# Side-chain replacements in a nanobody designed against an mRNA interferase

The target was an mRNA interferase from Oscillospiraceae.

Target sequence (possibly a single domain): MKHILRGQVYLAILTGTGCEQRGKRPVLIIQNNIGNHFSPTTLVAPITSSKKKRNLPVHVPVESNRHYKDSVILCEQIQVMDKSRLRKKLCTLGDDVMEQVDRAVEVSFDLNGGNTNE

Starting nanobody, numbered sequentially rather than by an antibody scheme: QVQLVESGGGLVQPGGSLRLSCVASGFTLDFSEVNWFRQAPGKEREFVAGVNLWFGPTYYADSVKGRFTVSRDDAKNTVYLQMNSLKPEDTGVYYCKRDDYDNGDVLWGQGTQVTVSS

Backbone model:
């Protein structure tokens, strides 16, 4: 795990409370790259199948054109993650998807809630 | 009720070919990964090859690169392992394993015997 960048998707390992099961889950790196470089932690948004999405402004669809079906990024479920939990890099999302992520994060944190002429 | 079933194993001469199938029933193979493992008598189960059914490419152990190919047929809910240029060292029970990305469930097939012998 040498070099993580915003927009990359990794499988993350969930270790539970000493349970016998461990889950692999894809997560999108959303922390800025200065933080990604200097911090032992990063910020991630989980990715789930489109079967579980609710049509919300904080959900960003991801369309795949390889062997895979649609999925969704849950930008309201942002969490901190130690970099040691990141395993295999799966892909890097394109600028169009990341622009949608930016808007979804703004909604999640109410960053445009005072969107009036100031 | 949900299961993976491997088939296509058998006895083959060195240099021969076999195609293994991993058929899922009771669920759809998507948003997950499928990996092939093998276990020779007296040895630990080892990774052979796999495919990410979301964004990912195929992956191969060094010992099988260039000889084995993983593919999928979504209409048949099946992942294949094409094994060419088989060697006696490829002998073992071959298992498919599915790791679900939404809920972390792990499912193993029962295995299919591959024997490479003159």

All structures and outcomes here were computed, with no measured affinities behind them.

## 1. E33Q and F55M

The first variant combined E33Q in CDR1 with F55M in CDR2 and gave a predicted loss. Binder E33 had formed a salt bridge with target K24, while F55 had rested against target S64 and C91. Glutamine removed the charge and methionine the ring, but the variant had no reliable pose to show which mattered. The starting sequence remained the working design.

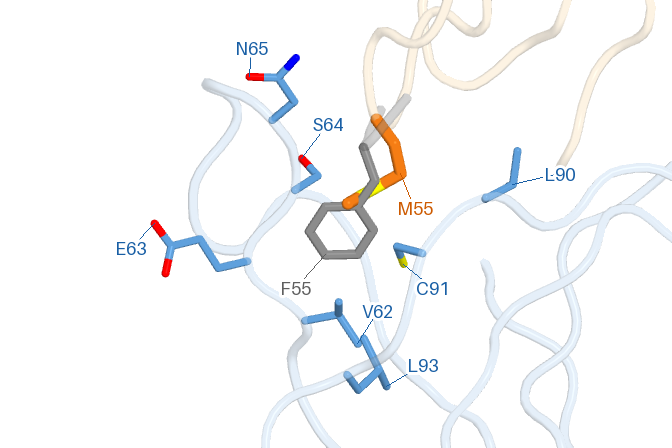
F55M near target S64, N65 and C91, with the old side chain gray, the new one orange and target residues blue. Only one of the repeated predictions is pictured each time, with dashes for its possible hydrogen bonds; the description keeps to bonds found in a majority of the models.

## 2. F55L and D102Y

Pairing F55L with D102Y in CDR3 produced a large predicted loss, and neither was kept. Binder D102 had hydrogen-bonded to target T48 and S49, including the S49 backbone, and its own backbone had bonded to R25. A bulky tyrosine probably could not reproduce that arrangement, although leucine at 55 may have contributed. No dependable complex emerged.

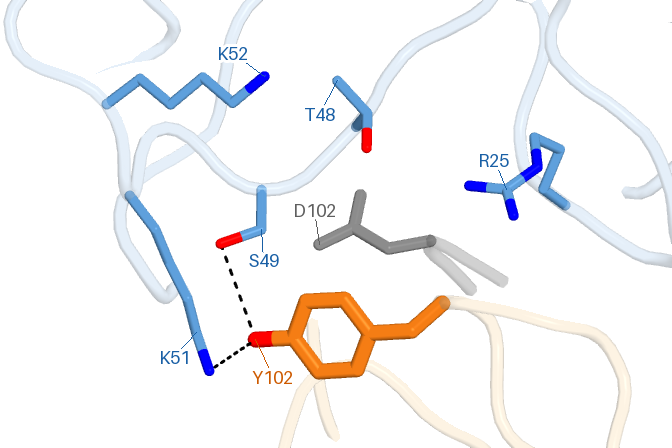
D102Y beside target R25, T48 and S49.

## 3. D102E

On its own, D102E led to a predicted loss and was dropped. Glutamate kept the negative charge and added just one methylene, yet the binder could no longer be placed with confidence. The hydrogen bonds to target T48 and S49 therefore seemed to depend on aspartate's exact reach.

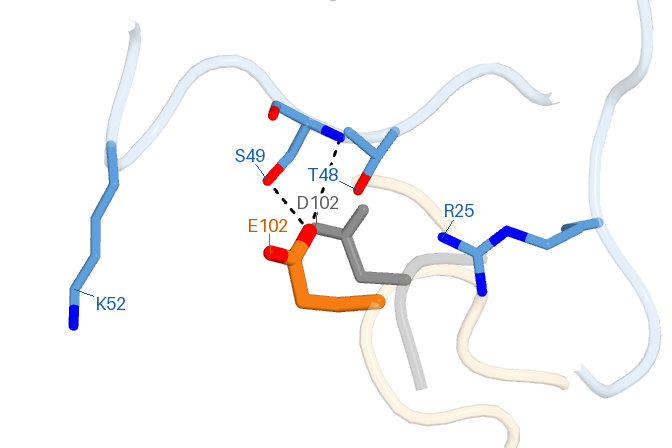
D102E with target R25, T48, S49 and K52.

## 4. N52D and Y59F

Two CDR2 replacements, N52D and Y59F, brought a predicted gain, and both entered the working design. Binder N52 had only grazed target L90, whereas D52 packed against it. F59 lay on target K88 as the tyrosine had, suggesting that the hydroxyl was dispensable. A negative charge might also suit the neighborhood of target K88 and K89, though D52 showed no salt bridge.

Elsewhere, binder P57 gained contact with target L90, D30 with K69 and W54 with S64. W54 lost its packing on V9 and L90, and D102 its packing on K52. Neither replacement could be credited separately.

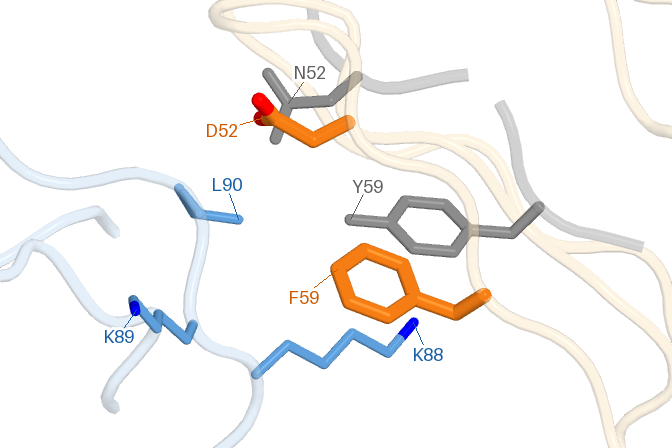
Y59F and N52D near target K88, K89 and L90.

## 5. N35Q and D52Y

With N35Q in CDR1 and D52Y, the result was a large predicted loss. Binder N35 had been at the margin of target K88, and D52 had sat against L90. Both side chains grew, so crowding was plausible, but the pose was too uncertain to confirm it. The working design stayed as it was.

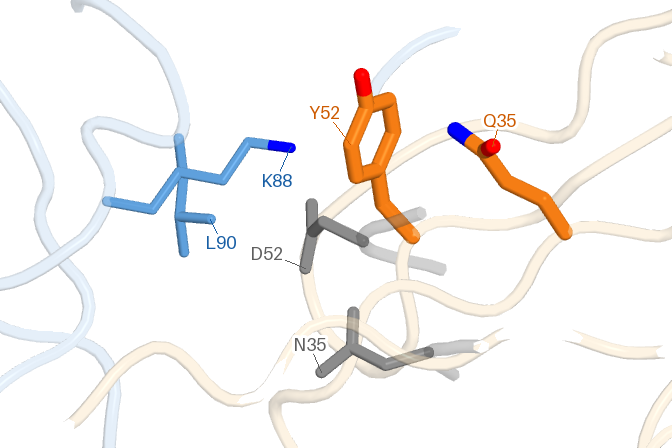
D52Y and N35Q alongside target K88 and L90.

## 6. W54V and Y101I

W54V in CDR2 and Y101I in CDR3 together caused a large predicted loss and were discarded. Binder W54 had packed against and hydrogen-bonded to target S64 and S71. Y101 had covered target L11 and P26, with a backbone bond to R25. The smaller, branched replacements were still hydrophobic but probably could not fill the space of the rings. No convincing pose remained.

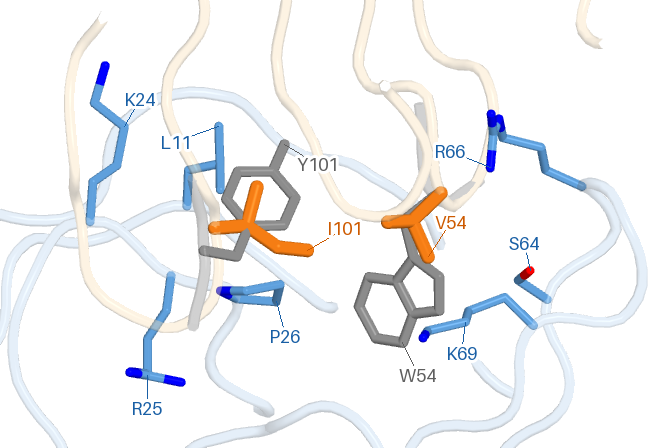
W54V and Y101I overlaid on the earlier design's pose, near target L11, P26 and S64.

## 7. F55M

Tried alone, F55M yielded a predicted gain and joined the working design. Methionine preserved the packing on target S64 and C91 and added a backbone hydrogen bond to N65. Its neighbor W54 recovered contact with target V9 and L90 while losing its backbone bond to S64.

A flexible side chain may have let this part of CDR2 settle more snugly. The result also cast suspicion on E33Q in the first variant, although the background had changed since then.

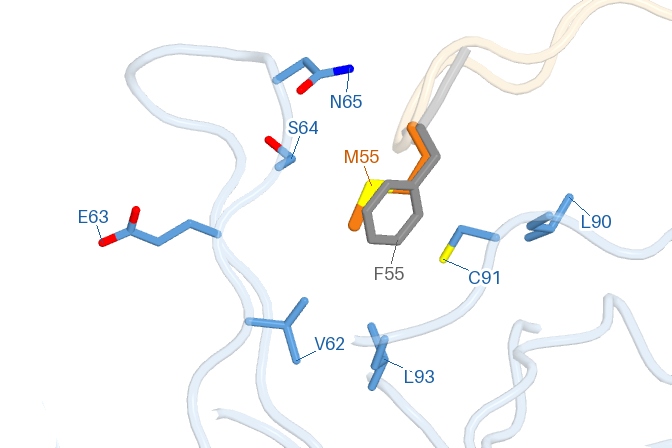
F55M among target S64, N65, L90 and C91.

## 8. D30W and E33M

The CDR1 pair D30W and E33M scored a predicted gain, and both were carried forward. Binder D30 had made only glancing contact with target K69, whereas tryptophan spread across S49, R66 and D70. M33 gave up glutamate's salt bridges to target K24 and K88 and packed on L11.

The binder also lost the D99 salt bridge to target K24 and the backbone bonds from M55 to N65 and from Y101 to R25. New packing apparently outweighed these polar contacts, perhaps because exposed salt bridges compete with water. Each replacement's share was unknown. Since a charge at 33 was not essential here, E33Q may have suffered from offering neither charge nor good hydrophobic contact.

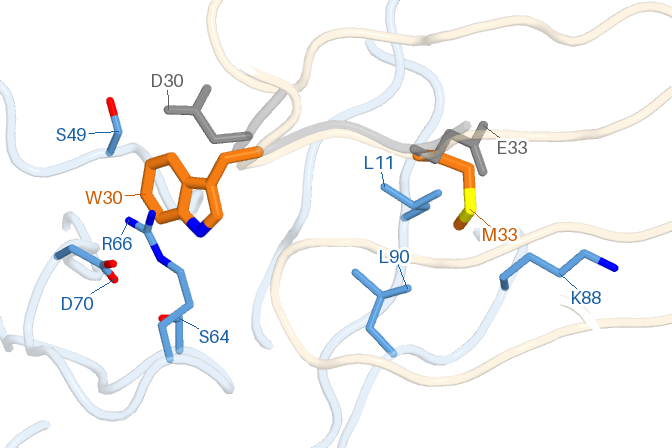
D30W and E33M with target L11, S49, R66 and D70.

## 9. M55F and D102E

Combining M55F with D102E resulted in a large predicted loss, with no trustworthy pose. Binder M55 had packed on target S64 and C91, and D102 had bonded to R25, T48 and S49. One replacement undid an earlier gain and the other had already fared poorly alone, so both probably contributed. The working design retained M55 and D102.

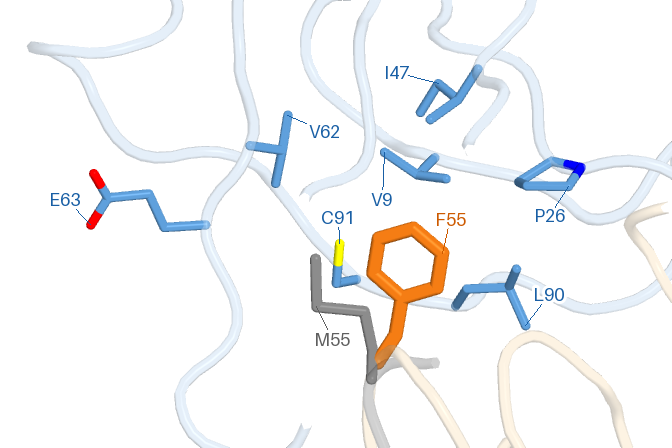
M55F near target V62, L90 and C91.

## 10. F59S and K97Q

F59S, together with K97Q in CDR3, came out as a predicted loss and was not adopted. Serine scarcely reached target K88, where phenylalanine had packed. Neither lysine nor glutamine at binder position 97 held a steady target contact.

Backbone bonds appeared from binder M55 to target N65 and from T58 to K88, but evidently did not compensate. Losing a ring that could lie along the lysine's hydrocarbon chain was the likeliest cause, though an indirect effect of K97Q was possible.

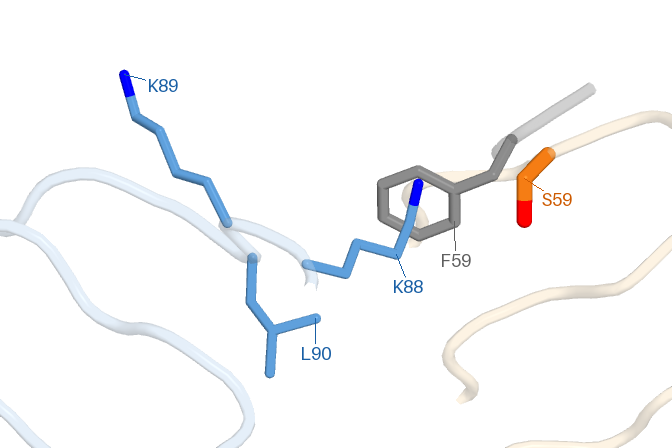
F59S beside target K88, K89 and L90.

## 11. Y101K and D102T

The adjacent replacements Y101K and D102T gave a large predicted loss, leaving the working design unchanged. Lysine put a positive charge where tyrosine had covered hydrophobic target L11 and P26, close to K24 and R25. Threonine removed the carboxylate that had engaged target T48 and S49. Either could explain why the binder lacked a well-defined position.

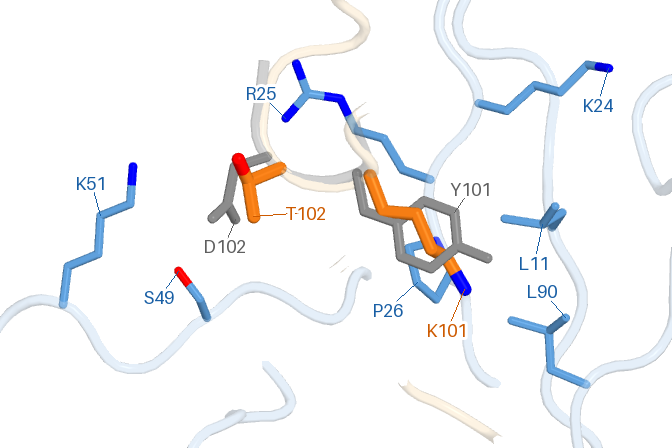
D102T and Y101K superimposed on the earlier design's pose, with target L11, P26 and S49.

## 12. W54S and K97Y

For W54S with K97Y, the outcome was a large predicted loss, and both were set aside. Binder W54 had packed on target V9, P26, I47, S64, S71 and L90, hydrogen-bonded to S71, and made a backbone-to-backbone bond with N65. Serine could replace little of that surface. Because K97 had no steady target contact, W54S was the stronger suspect, though the variant offered no reliable pose to inspect.

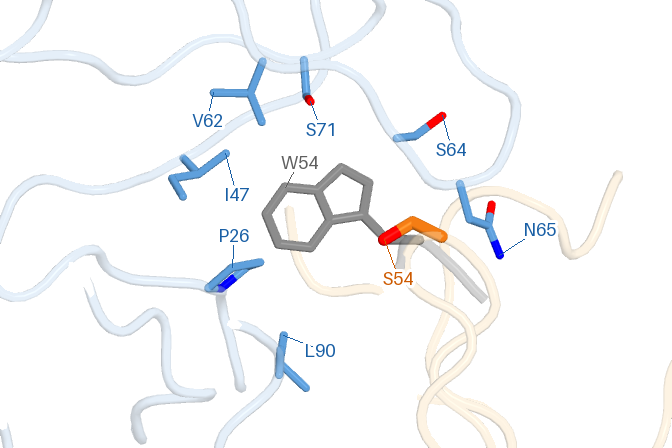
W54S laid onto the earlier design's pose, amid target P26, I47, S71 and L90.

## 13. W30Y and K97S

Introducing W30Y and K97S meant a predicted loss, so the working design kept W30 and K97. Tyrosine abandoned tryptophan's contacts with target S49, R66 and D70, packing instead on Y68 and K69 and bonding to the K69 backbone. Binder position 97 still had no steady contact.

The M55 backbone bond to target N65 and the D99 salt bridge to K24 both returned. Once again, extra polar contacts did not ensure a gain. The broader indole may have fitted better, but K97S could also have affected the binder's own structure.

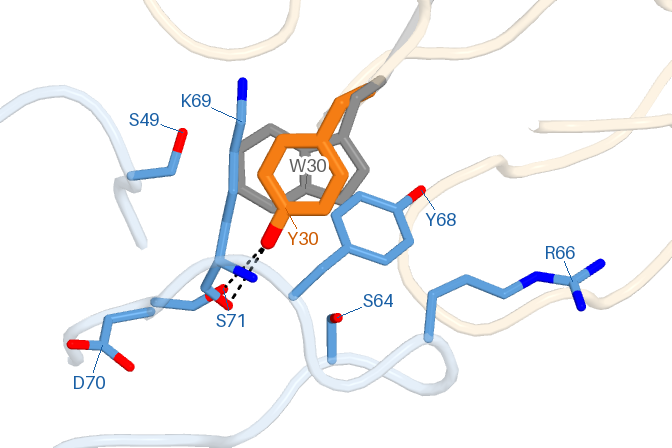
W30Y with target S49, R66, Y68, K69 and D70.

## 14. W30N and Y101P

A variant carrying W30N and Y101P showed a large predicted loss and was not retained. It removed the binder's rings from target S49, R66 and D70 on one side and L11 and P26 on the other. Proline may also have bent CDR3 immediately before D102, although the uncertain pose left this unresolved.

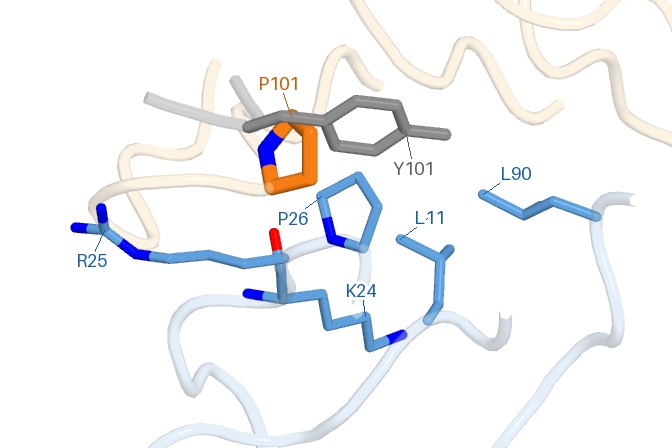
Y101P placed on the earlier design's pose, near target L11, R25 and P26.

## 15. Y101V

The single replacement Y101V incurred a large predicted loss, so tyrosine stayed. Without binder Y101 covering target L11 and P26, no credible complex was found. Valine was presumably too short to span that patch. This isolated the importance of position 101, which could also account for much of the loss with isoleucine, lysine and proline there.

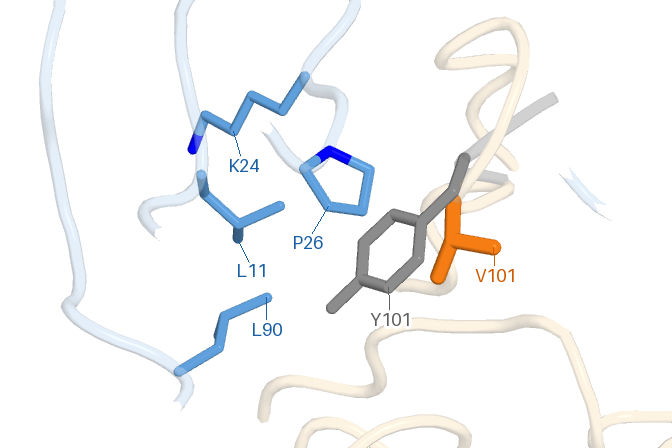
Y101V overlaid on the earlier design's pose, beside target L11 and P26.

## 16. F31Y and Y101R

F31Y in CDR1 plus Y101R produced a large predicted loss, and neither went forward. Binder F31 had nestled against target P26, I47, T48 and S49, where an added hydroxyl might have been hard to accommodate. However, arginine also replaced the sensitive Y101 ring. With no dependable pose, the effect of F31Y itself remained unknown.

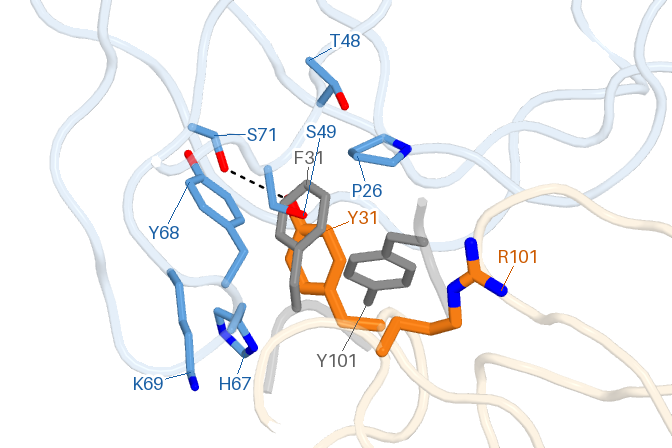
F31Y and Y101R with target P26, T48 and S49.

## 17. L53H and F59D

Changing CDR2 through L53H and F59D led to a large predicted loss, and the working design stood. Binder L53 had only brushed target N65, while F59 had packed on K88. Aspartate might in principle have paired with that lysine, but the variant had no settled pose. The result fitted a preference for a ring at 59, without excluding harm from histidine at 53.

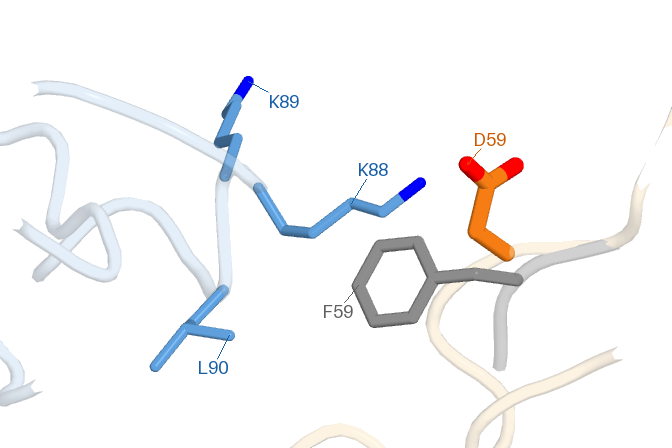
F59D superimposed on the earlier design's pose, next to target K88, K89 and L90.

## 18. D102Q and V106N

The CDR3 replacements D102Q and V106N gave a large predicted loss and were rejected. Binder V106 had hardly contacted target Q21, whereas D102 had bonded to R25, T48 and S49. Glutamine was both longer than aspartate and uncharged, making it the more probable cause, though the complex was too uncertain to show this.

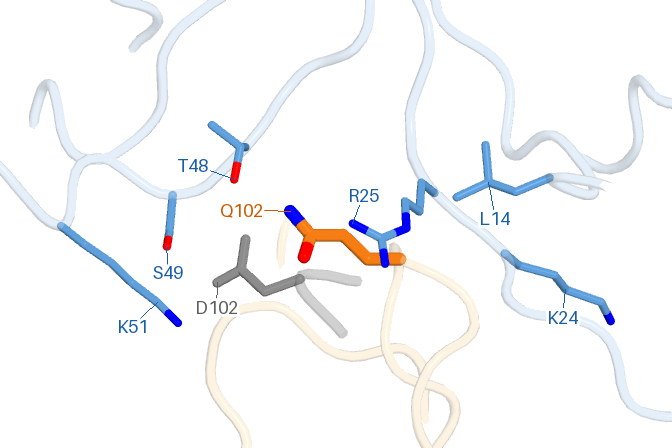
D102Q laid onto the earlier design's pose, near target R25, T48 and S49.

## What the predictions favor at this target

The best design was variant 8, carrying D30W, E33M, N52D, F55M and Y59F. It had a confidently modelled interface and a large predicted gain over the start.

Final sequence: QVQLVESGGGLVQPGGSLRLSCVASGFTLWFSMVNWFRQAPGKEREFVAGVDLWMGPTFYADSVKGRFTVSRDDAKNTVYLQMNSLKPEDTGVYYCKRDDYDNGDVLWGQGTQVTVSS

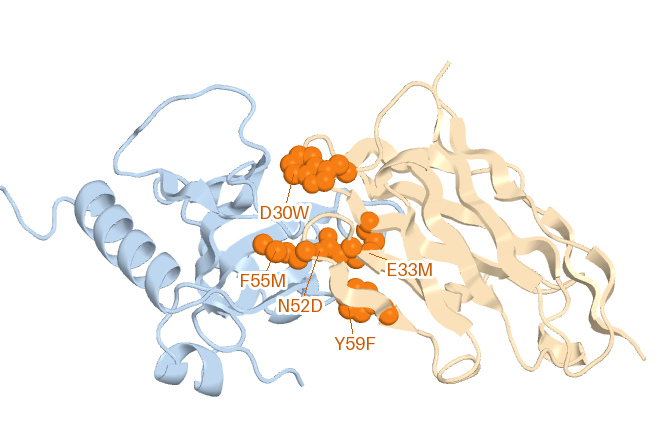
The whole final complex, with the target pale blue, the binder pale orange and side chains that differ from the start as orange spheres.

The predictions favored broad hydrophobic coverage of the target's strands. Binder W54 lay against V9, P26, I47 and L90, F31 against P26 and I47 through S49, and Y101 against L11 and P26. Beside this core, the target's T48 and S49 suited a short aspartate at binder position 102. Single replacements supported Y101 and D102 directly, while the case for W54 and F31 rested on contacts and paired replacements.

Around these anchors, the models preferred flexible methionine at 55 against target S64 and C91. Tryptophan at 30 across S49, R66 and D70 was favored together with methionine at 33 on L11. Likewise, aspartate at 52 on L90 was favored together with phenylalanine at 59 along K88.

The changes to avoid, by these predictions, were shrinking the aromatic side chains, putting charge at 101, and lengthening or neutralizing D102. Extra salt bridges or hydrogen bonds were a poor guide when they came at the expense of well-fitted packing.